# A minibinder against phenolic acid decarboxylase

The target is phenolic acid decarboxylase, an enzyme that removes carbon dioxide from hydroxycinnamic acids.

Target sequence: MENFIGSHMIYTYENGWEYEIYIKNDHTIDYRIHSGMVAGRWVRDQEVNIVKLTEGVYKVSWTEPTGTDVSLNFMPNEKRMHGIIFFPKWVHEHPEITVCYQNDHIDLMEESREKYETYPKYVVPEFAEITFLKNEGVDNEEVISKAPYEGMTDDIRAGRL

Starting binder, 87 residues: MRELAREIAAEAEEKSPEKQERVRLAARLLGSQYRSPDIEIEFDEDDSIEDILLKILDAIEEGGPGEGERKWMLRRLQQIIDIVRSQ

Predicted starting complex, target first:
């Protein structure tokens, strides 16, 4: 993999949870969650920090309006990644509040962060396999443009989306 | 499914105000994820949990979301049921 910016990836964690990310440009991602505790969540225009750590290893890190912190290390040529997510206590206890198109509900995320407890955080480190990888170009607003549906990841892998 | 939705709503209304608000919020968020001319669900500020759930089911049955969206929405309704029934 030679061009990390523009990468559209689905990665499947060892527990079977499927996450989707699009590296839209050098400071922005979109993501969509297909299974697991927060399945149904999707987010666009998340500001991130992206660093090439060495050849073939890219770190993507960010903080969310919920107070969740994320750091991901992608090794696309090896079809592997490692992610660590630091969930606020309230996100772990009330994950359903975060399951939406968050861009329409930023006030709710920030209000919840202030209303509920952040500590202790629930920390989830996991390896995942990259099960889909395609460069969709830079700033492509068509890549992650709607809510997940049952079977969407199969459609993406098959080129039907 | 409507009888189950009414049963779950009645069960939820026996829970604490905090759990009722949690359930109401989860259901509203589920309904708001799908924005298409054929699947537009309008919630009122004073909708009961029953009102919200029935509006979602009406949209599923009348608007005809694709099979994948229908299955997804029904799975999410089960998660809401789990919230109602959790300790």
């Amino acid at each position: 993999m030679e061009n990390f910016i523009g990468s559209h990836m689905i990665y499947t964690y060892e527990n079977g949870w499927e996450y989707e990310i699009y590296i839209k440009n050098d400071h922005t991602i979109d993501y969509r969650i297909h299974s697991g505790m927060v399945a149904g969540r999707w987010v666009r225009d998340q500001e991130v920090n992206i660093v090439k750590l060495t050849e073939g290893v890219y770190k993507v890190s960010w903080t969310e309006p919920t107070g969740t912190d994320v750091s991901l290390n992608f090794m696309p040529n090896e079809k592997r990644m490692h992610g660590i997510i630091f969930f606020p206590k309230w996100v772990h206890e009330h994950p359903e509040i975060t399951v939406c198109y968050q861009n329409d509900h930023i006030d709710l995320m920030e209000e919840s962060r202030e209303k509920y407890e952040t500590y202790p955080k629930y920390v989830v480190p996991e390896f995942a396999e990259i099960t889909f990888l395609k460069n969709e170009g830079v700033d492509n607003e068509e890549v992650i443009s709607k809510a997940p549906y049952e079977g969407m990841t199969d459609d993406i892998r098959a080129g039907r989306l | 499914m409507r009888e189950l939705a009414r049963e779950i709503a009645a069960e939820a209304e026996e829970k604490s105000p905090e759990k009722q608000e949690r359930v109401r919020l989860a259901a509203r968020l589920l309904g708001s994820q799908y924005r298409s001319p054929d699947i537009e669900i309008e919630f009122d500020e004073d909708d009961s949990i029953e009102d919200i759930l029935l509006k979602i089911l009406d949209a599923i049955e009348e608007g005809g979301p694709g099979e994948g969206e229908r299955k997804w929405m029904l799975r999410r309704l089960q998660q809401i049921i789990d919230i109602v029934r959790s300790q």

The site brings together the target's I33–W42 segment, a partly helical stretch from H92 to L108, and the A147–E150 loop. The binder approaches it mainly with helices 2 and 4. Every structure and every effect on binding described here is computed by a prediction model, and none is measured. Each design is built on the running best and compared with it.

## The contact faces of helices 2 and 4

The first design makes the replacement E69K in helix 4, where the glutamate lies against target Y149. Predicted affinity falls sharply, and the model can no longer place the binder with confidence. E69 forms no salt bridge with the target, so its contacts do not explain the loss; a positive charge may be unwelcome here.

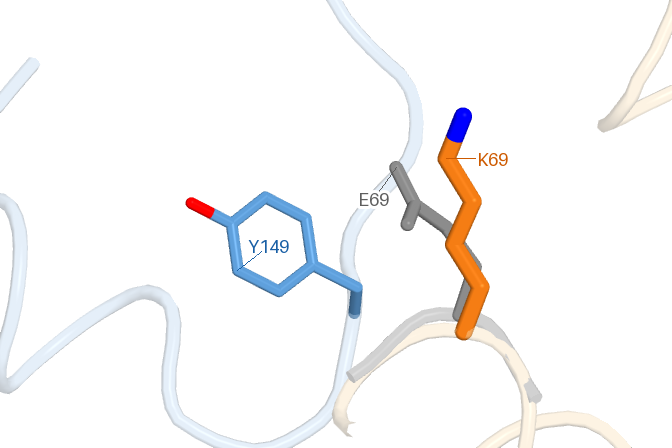
E69K beside target Y149, with the old side chain gray, the new one orange and target residues blue. Throughout, dashed lines are the polar contacts of just the one model drawn; some don't hold up in repeat predictions, and the text doesn't count them.

L25A shortens a helix 2 leucine that rests on target I97 and L108. The modelled interaction gets much weaker, with no dependable pose. Alanine's methyl group probably cannot reach this hydrophobic patch, and may also give the binder's own fold less support.

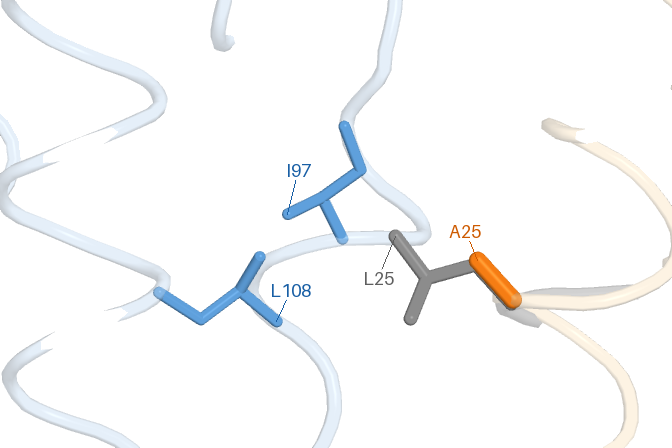
L25A with target I97 and L108, the variant laid onto the earlier design's pose.

The next design pairs Y34T with I83M. Binder Y34 touches target A147 and hydrogen-bonds to the backbone of P148, while binder I83 sits against target E96. Predicted affinity drops steeply, and the binder's position becomes uncertain. Threonine lacks tyrosine's reach and is less suited to a helix, but the methionine could also contribute, so neither can be blamed alone.

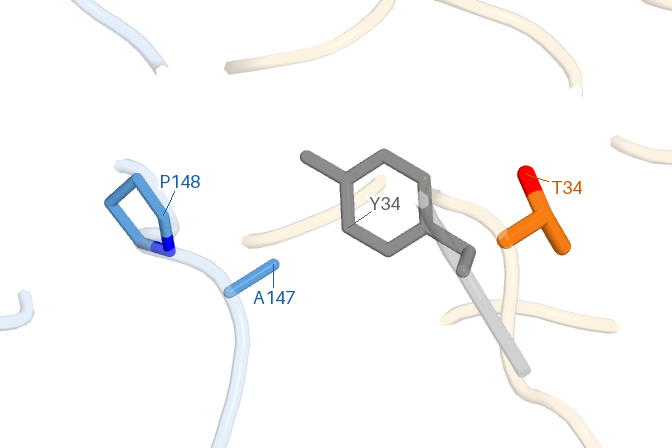
Y34T next to target A147 and P148.

G68W puts the largest side chain on a helix 4 glycine whose backbone hydrogen-bonds to that of target E150. The result is a far weaker modelled interaction and no reliable placement. Two backbones must come close to form such a bond, and an indole ring likely crowds them apart.

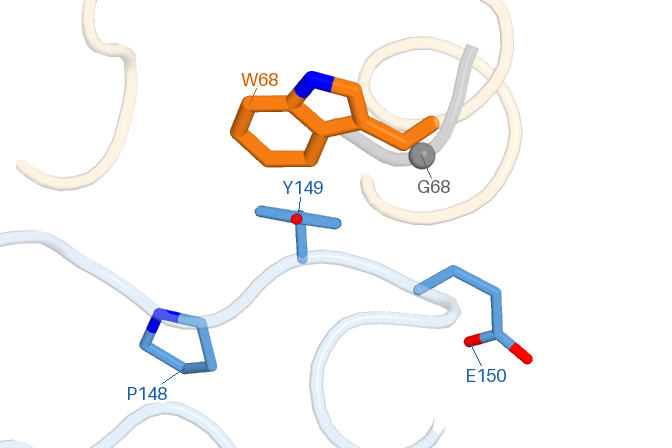
G68W with target P148, Y149 and E150, the variant laid onto the earlier design's pose.

In K71P, proline replaces a helix 4 lysine that leans on target E150. Predicted affinity falls, and the docking is no longer well defined. Proline removes a positive charge beside a glutamate and also lacks the backbone NH used in helical hydrogen bonding. Either could account for the loss.

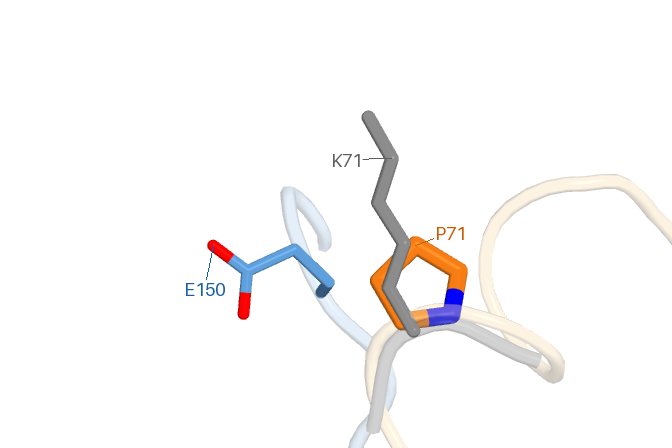
K71P near target E150.

L29Y enlarges a helix 2 leucine nestled among target I97, C100, H105 and L108. The modelled interaction weakens greatly, leaving no trustworthy pose. This hollow seems sized for leucine, with too little room for a rigid ring and its polar hydroxyl.

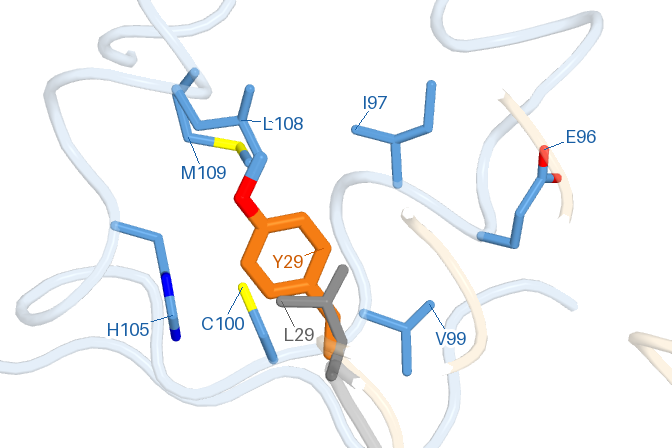
L29Y among target residues including I97, C100, H105 and L108.

Y34L changes only the tyrosine that touches target A147 and bonds to the P148 backbone. Predicted affinity falls, and the model again fails to settle on a pose. Leucine is hydrophobic and comfortable in a helix, so the loss suggests that the position needs tyrosine's ring, its hydroxyl or both. The starting design remains the running best.

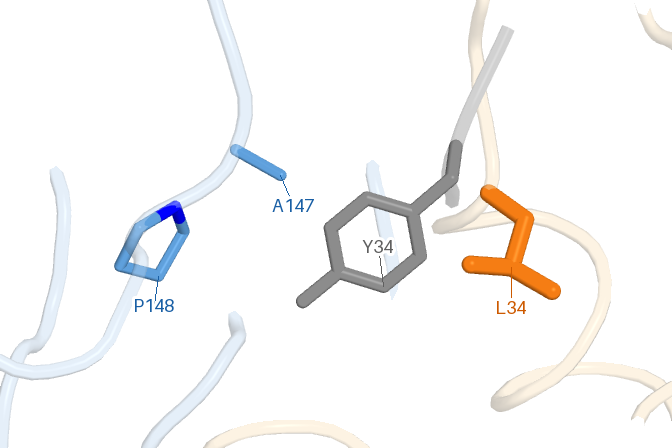
Y34L next to target A147 and P148.

## Helix 4 along the target's loops

W72Y exchanges one aromatic for another at a position wedged among target H34, A39, G40, P148 and Y149. The modelled interaction gets stronger, and this design becomes the running best. Y72 still packs against A39, G40, P148 and Y149, and now hydrogen-bonds to the backbone of target H34 and G40. The likely advantage is that tyrosine keeps a flat packing surface while offering a hydroxyl to exposed backbone groups.

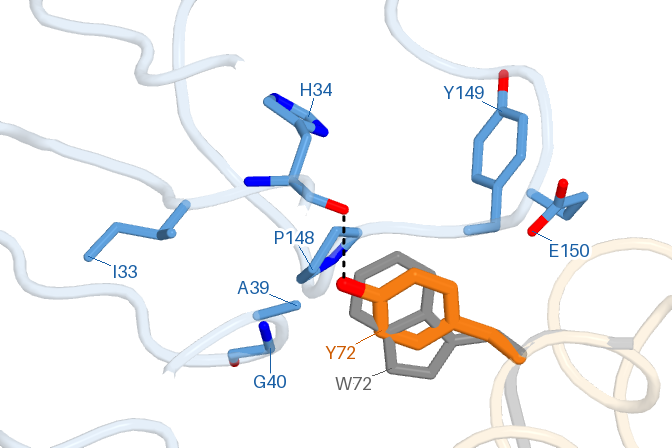
W72Y among target I33, H34, A39, G40 and P148–E150.

G68N and Y72R come together, altering the glycine bonded to target E150 and the tyrosine bonded to target H34 and G40. Predicted affinity falls a long way, and no convincing pose emerges. Asparagine may crowd the backbone contact, as tryptophan seems to, and flexible, charged arginine may fill the ring's slot poorly. Their effects cannot be separated.

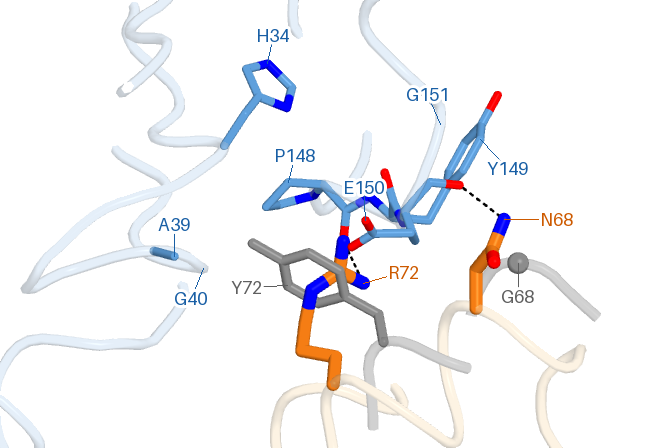
Y72R and G68N with target H34, A39, G40 and P148–G151.

Another pair combines I39E, in a binder loop, with V84I, near the end of helix 4. Neither original residue touches the target consistently. Predicted affinity rises, and both replacements join W72Y in the running best. E39 has no lasting contact either, and I84 only grazes target E96. Elsewhere, binder Y72 gains packing against target H34 and E150, and binder R76 trades its contact with target V99 for a hydrogen bond to the backbone of target A39. Helix 4 may be settling slightly differently, though which replacement is responsible is unknown.

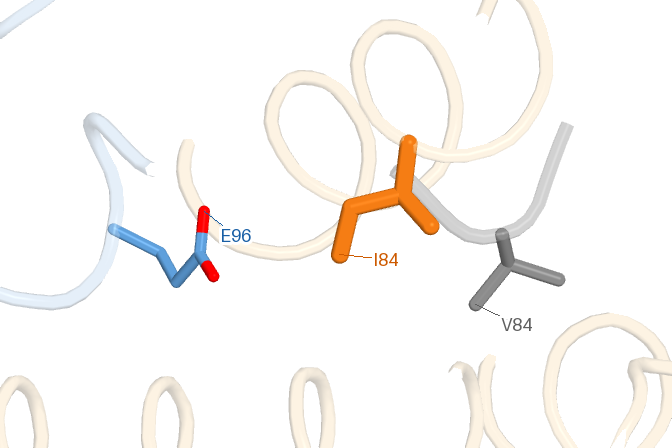
V84I beside target E96, with the old binder laid onto the new pose.

## Binder Q33 between target G40 and Y101

Q33A trims a helix 2 glutamine. In the running best, it hydrogen-bonds to target W42 and the backbone of G40 and Y101, and packs against C100 and A147. The modelled interaction becomes much weaker. A33 touches only G40, binder Y34 loses its hold on target A147 and P148, and binder Y72 loses its bond to target H34. New contacts, from binder S32 to target H105 and from binder P37 to target W42 and Y101, do not compensate. The glutamine appears to tie several target segments together and hold its neighbours in position.

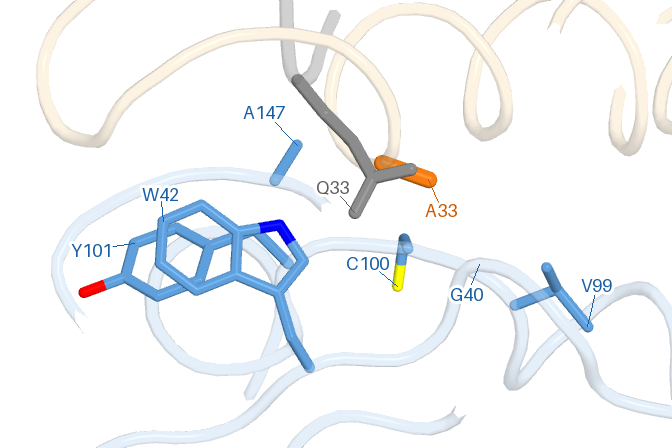
Q33A among target G40, W42, V99, C100, Y101 and A147.

Q33I substitutes a branched hydrocarbon for the same glutamine, with its bonds to target G40, W42 and Y101. Here too predicted affinity falls sharply, this time without a credible pose. Hydrophobic bulk does not make up for the amide, which suggests that the pocket needs a side chain able to donate and accept hydrogen bonds.

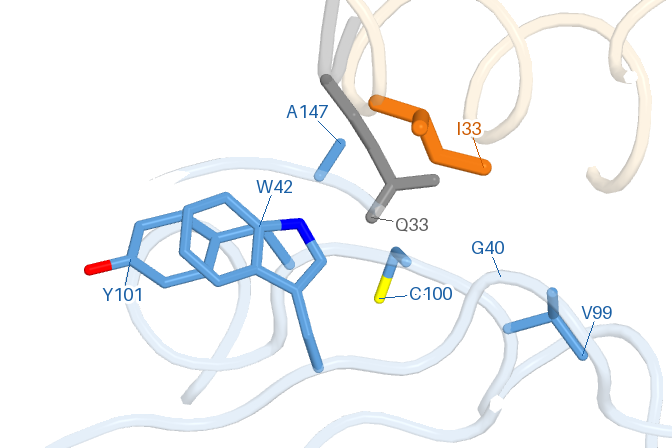
Q33I among target G40, W42, V99, C100, Y101 and A147.

## A binder loop and the contacts at target Y149 and E96

K15L replaces a binder loop lysine that has no regular contact with the target. Predicted affinity rises greatly, and the replacement is carried into the running best. L15 makes no regular contact either, so the interface does not explain the gain. Leucine might steady the binder's fold ahead of helix 2, but that is conjecture.

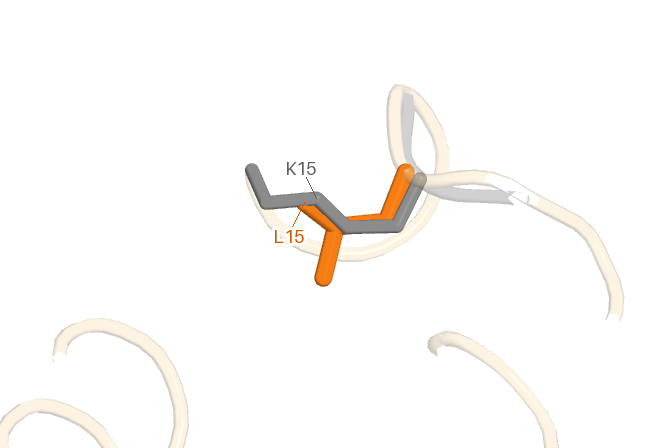
K15L, with no target residue close enough to be drawn.

E69H revisits the glutamate lying against target Y149. The modelled interaction is about as strong as before, and the running best keeps E69. Histidine preserves the Y149 contact, while binder I80 loses its packing on target E96. A negative charge therefore seems unnecessary here. Histidine is mostly neutral, so lysine's trouble may lie in its charge or its long, flexible shape.

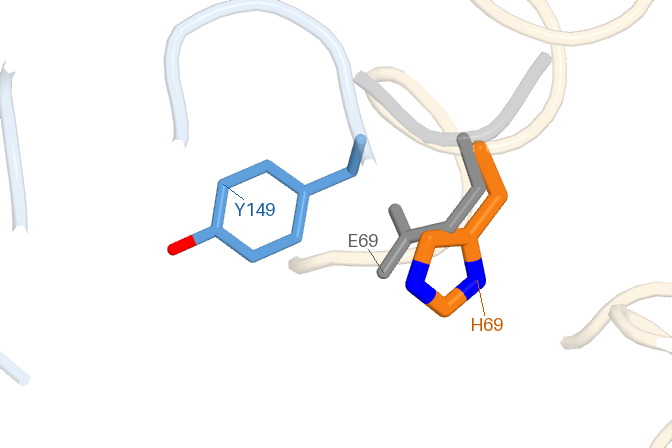
E69H beside target Y149.

R22E reverses the charge of a helix 2 arginine that forms a salt bridge with target E96, bonds to the backbone of E93 and touches H94. Predicted affinity is essentially unchanged, and R22 stays. E22 loses those contacts and places its negative charge close to E96. That this costs so little suggests the region is exposed to solvent and forgiving, however persuasive the salt bridge looks.

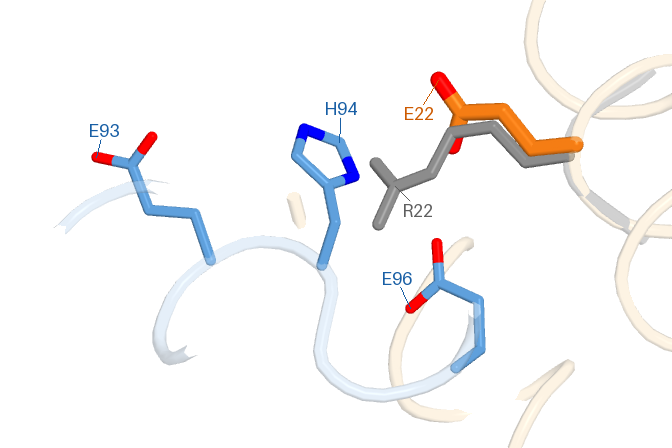
R22E with target E93, H94 and E96.

## What this target wants from a binder

The best design overall carries K15L, I39E, W72Y and V84I. Its modelled interaction is far stronger than that of the starting design, and its interface is predicted with confidence.

Final binder: MRELAREIAAEAEELSPEKQERVRLAARLLGSQYRSPDEEIEFDEDDSIEDILLKILDAIEEGGPGEGERKYMLRRLQQIIDIIRSQ

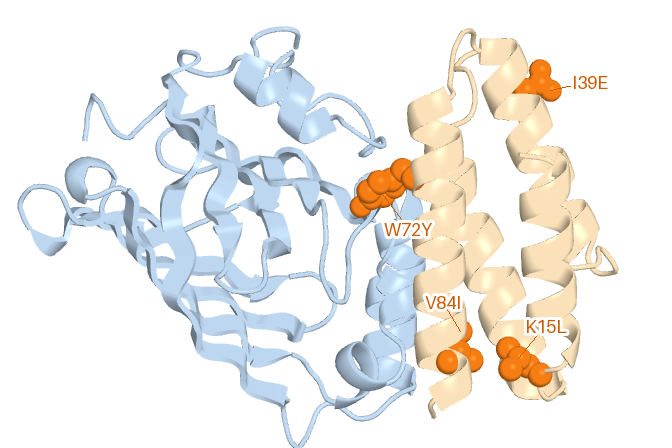
The final complex, with the target pale blue, the binder pale orange and the side chains that differ from the start as orange spheres.

On helix 2, the predictions favor leucine at 29 for the hollow formed by target I97, C100, H105 and L108, glutamine at 33 to link target G40, W42 and Y101, and tyrosine at 34 against target A147 and P148. They also favor leucine over alanine at 25, although L25 is not among the final design's contacts.

On helix 4, they favor glycine at 68 for a close approach to the target E150 backbone, and tyrosine at 72 to combine ring packing with bonds to the backbone of target I33, H34 and G40. Binder K71 and R75 flank target E150, and R76 bonds to the backbone of target M37 and A39, though neither arginine is tested by a replacement. Position 22 tolerates either charge, and 69 accepts glutamate or histidine. Leucine at 15, away from the target, and the E39 and I84 pair are worth keeping.

The predictions argue against bulk at 68, tyrosine at 29, lysine at 69, proline at 71, and aliphatic side chains in place of binder Q33 or Y34.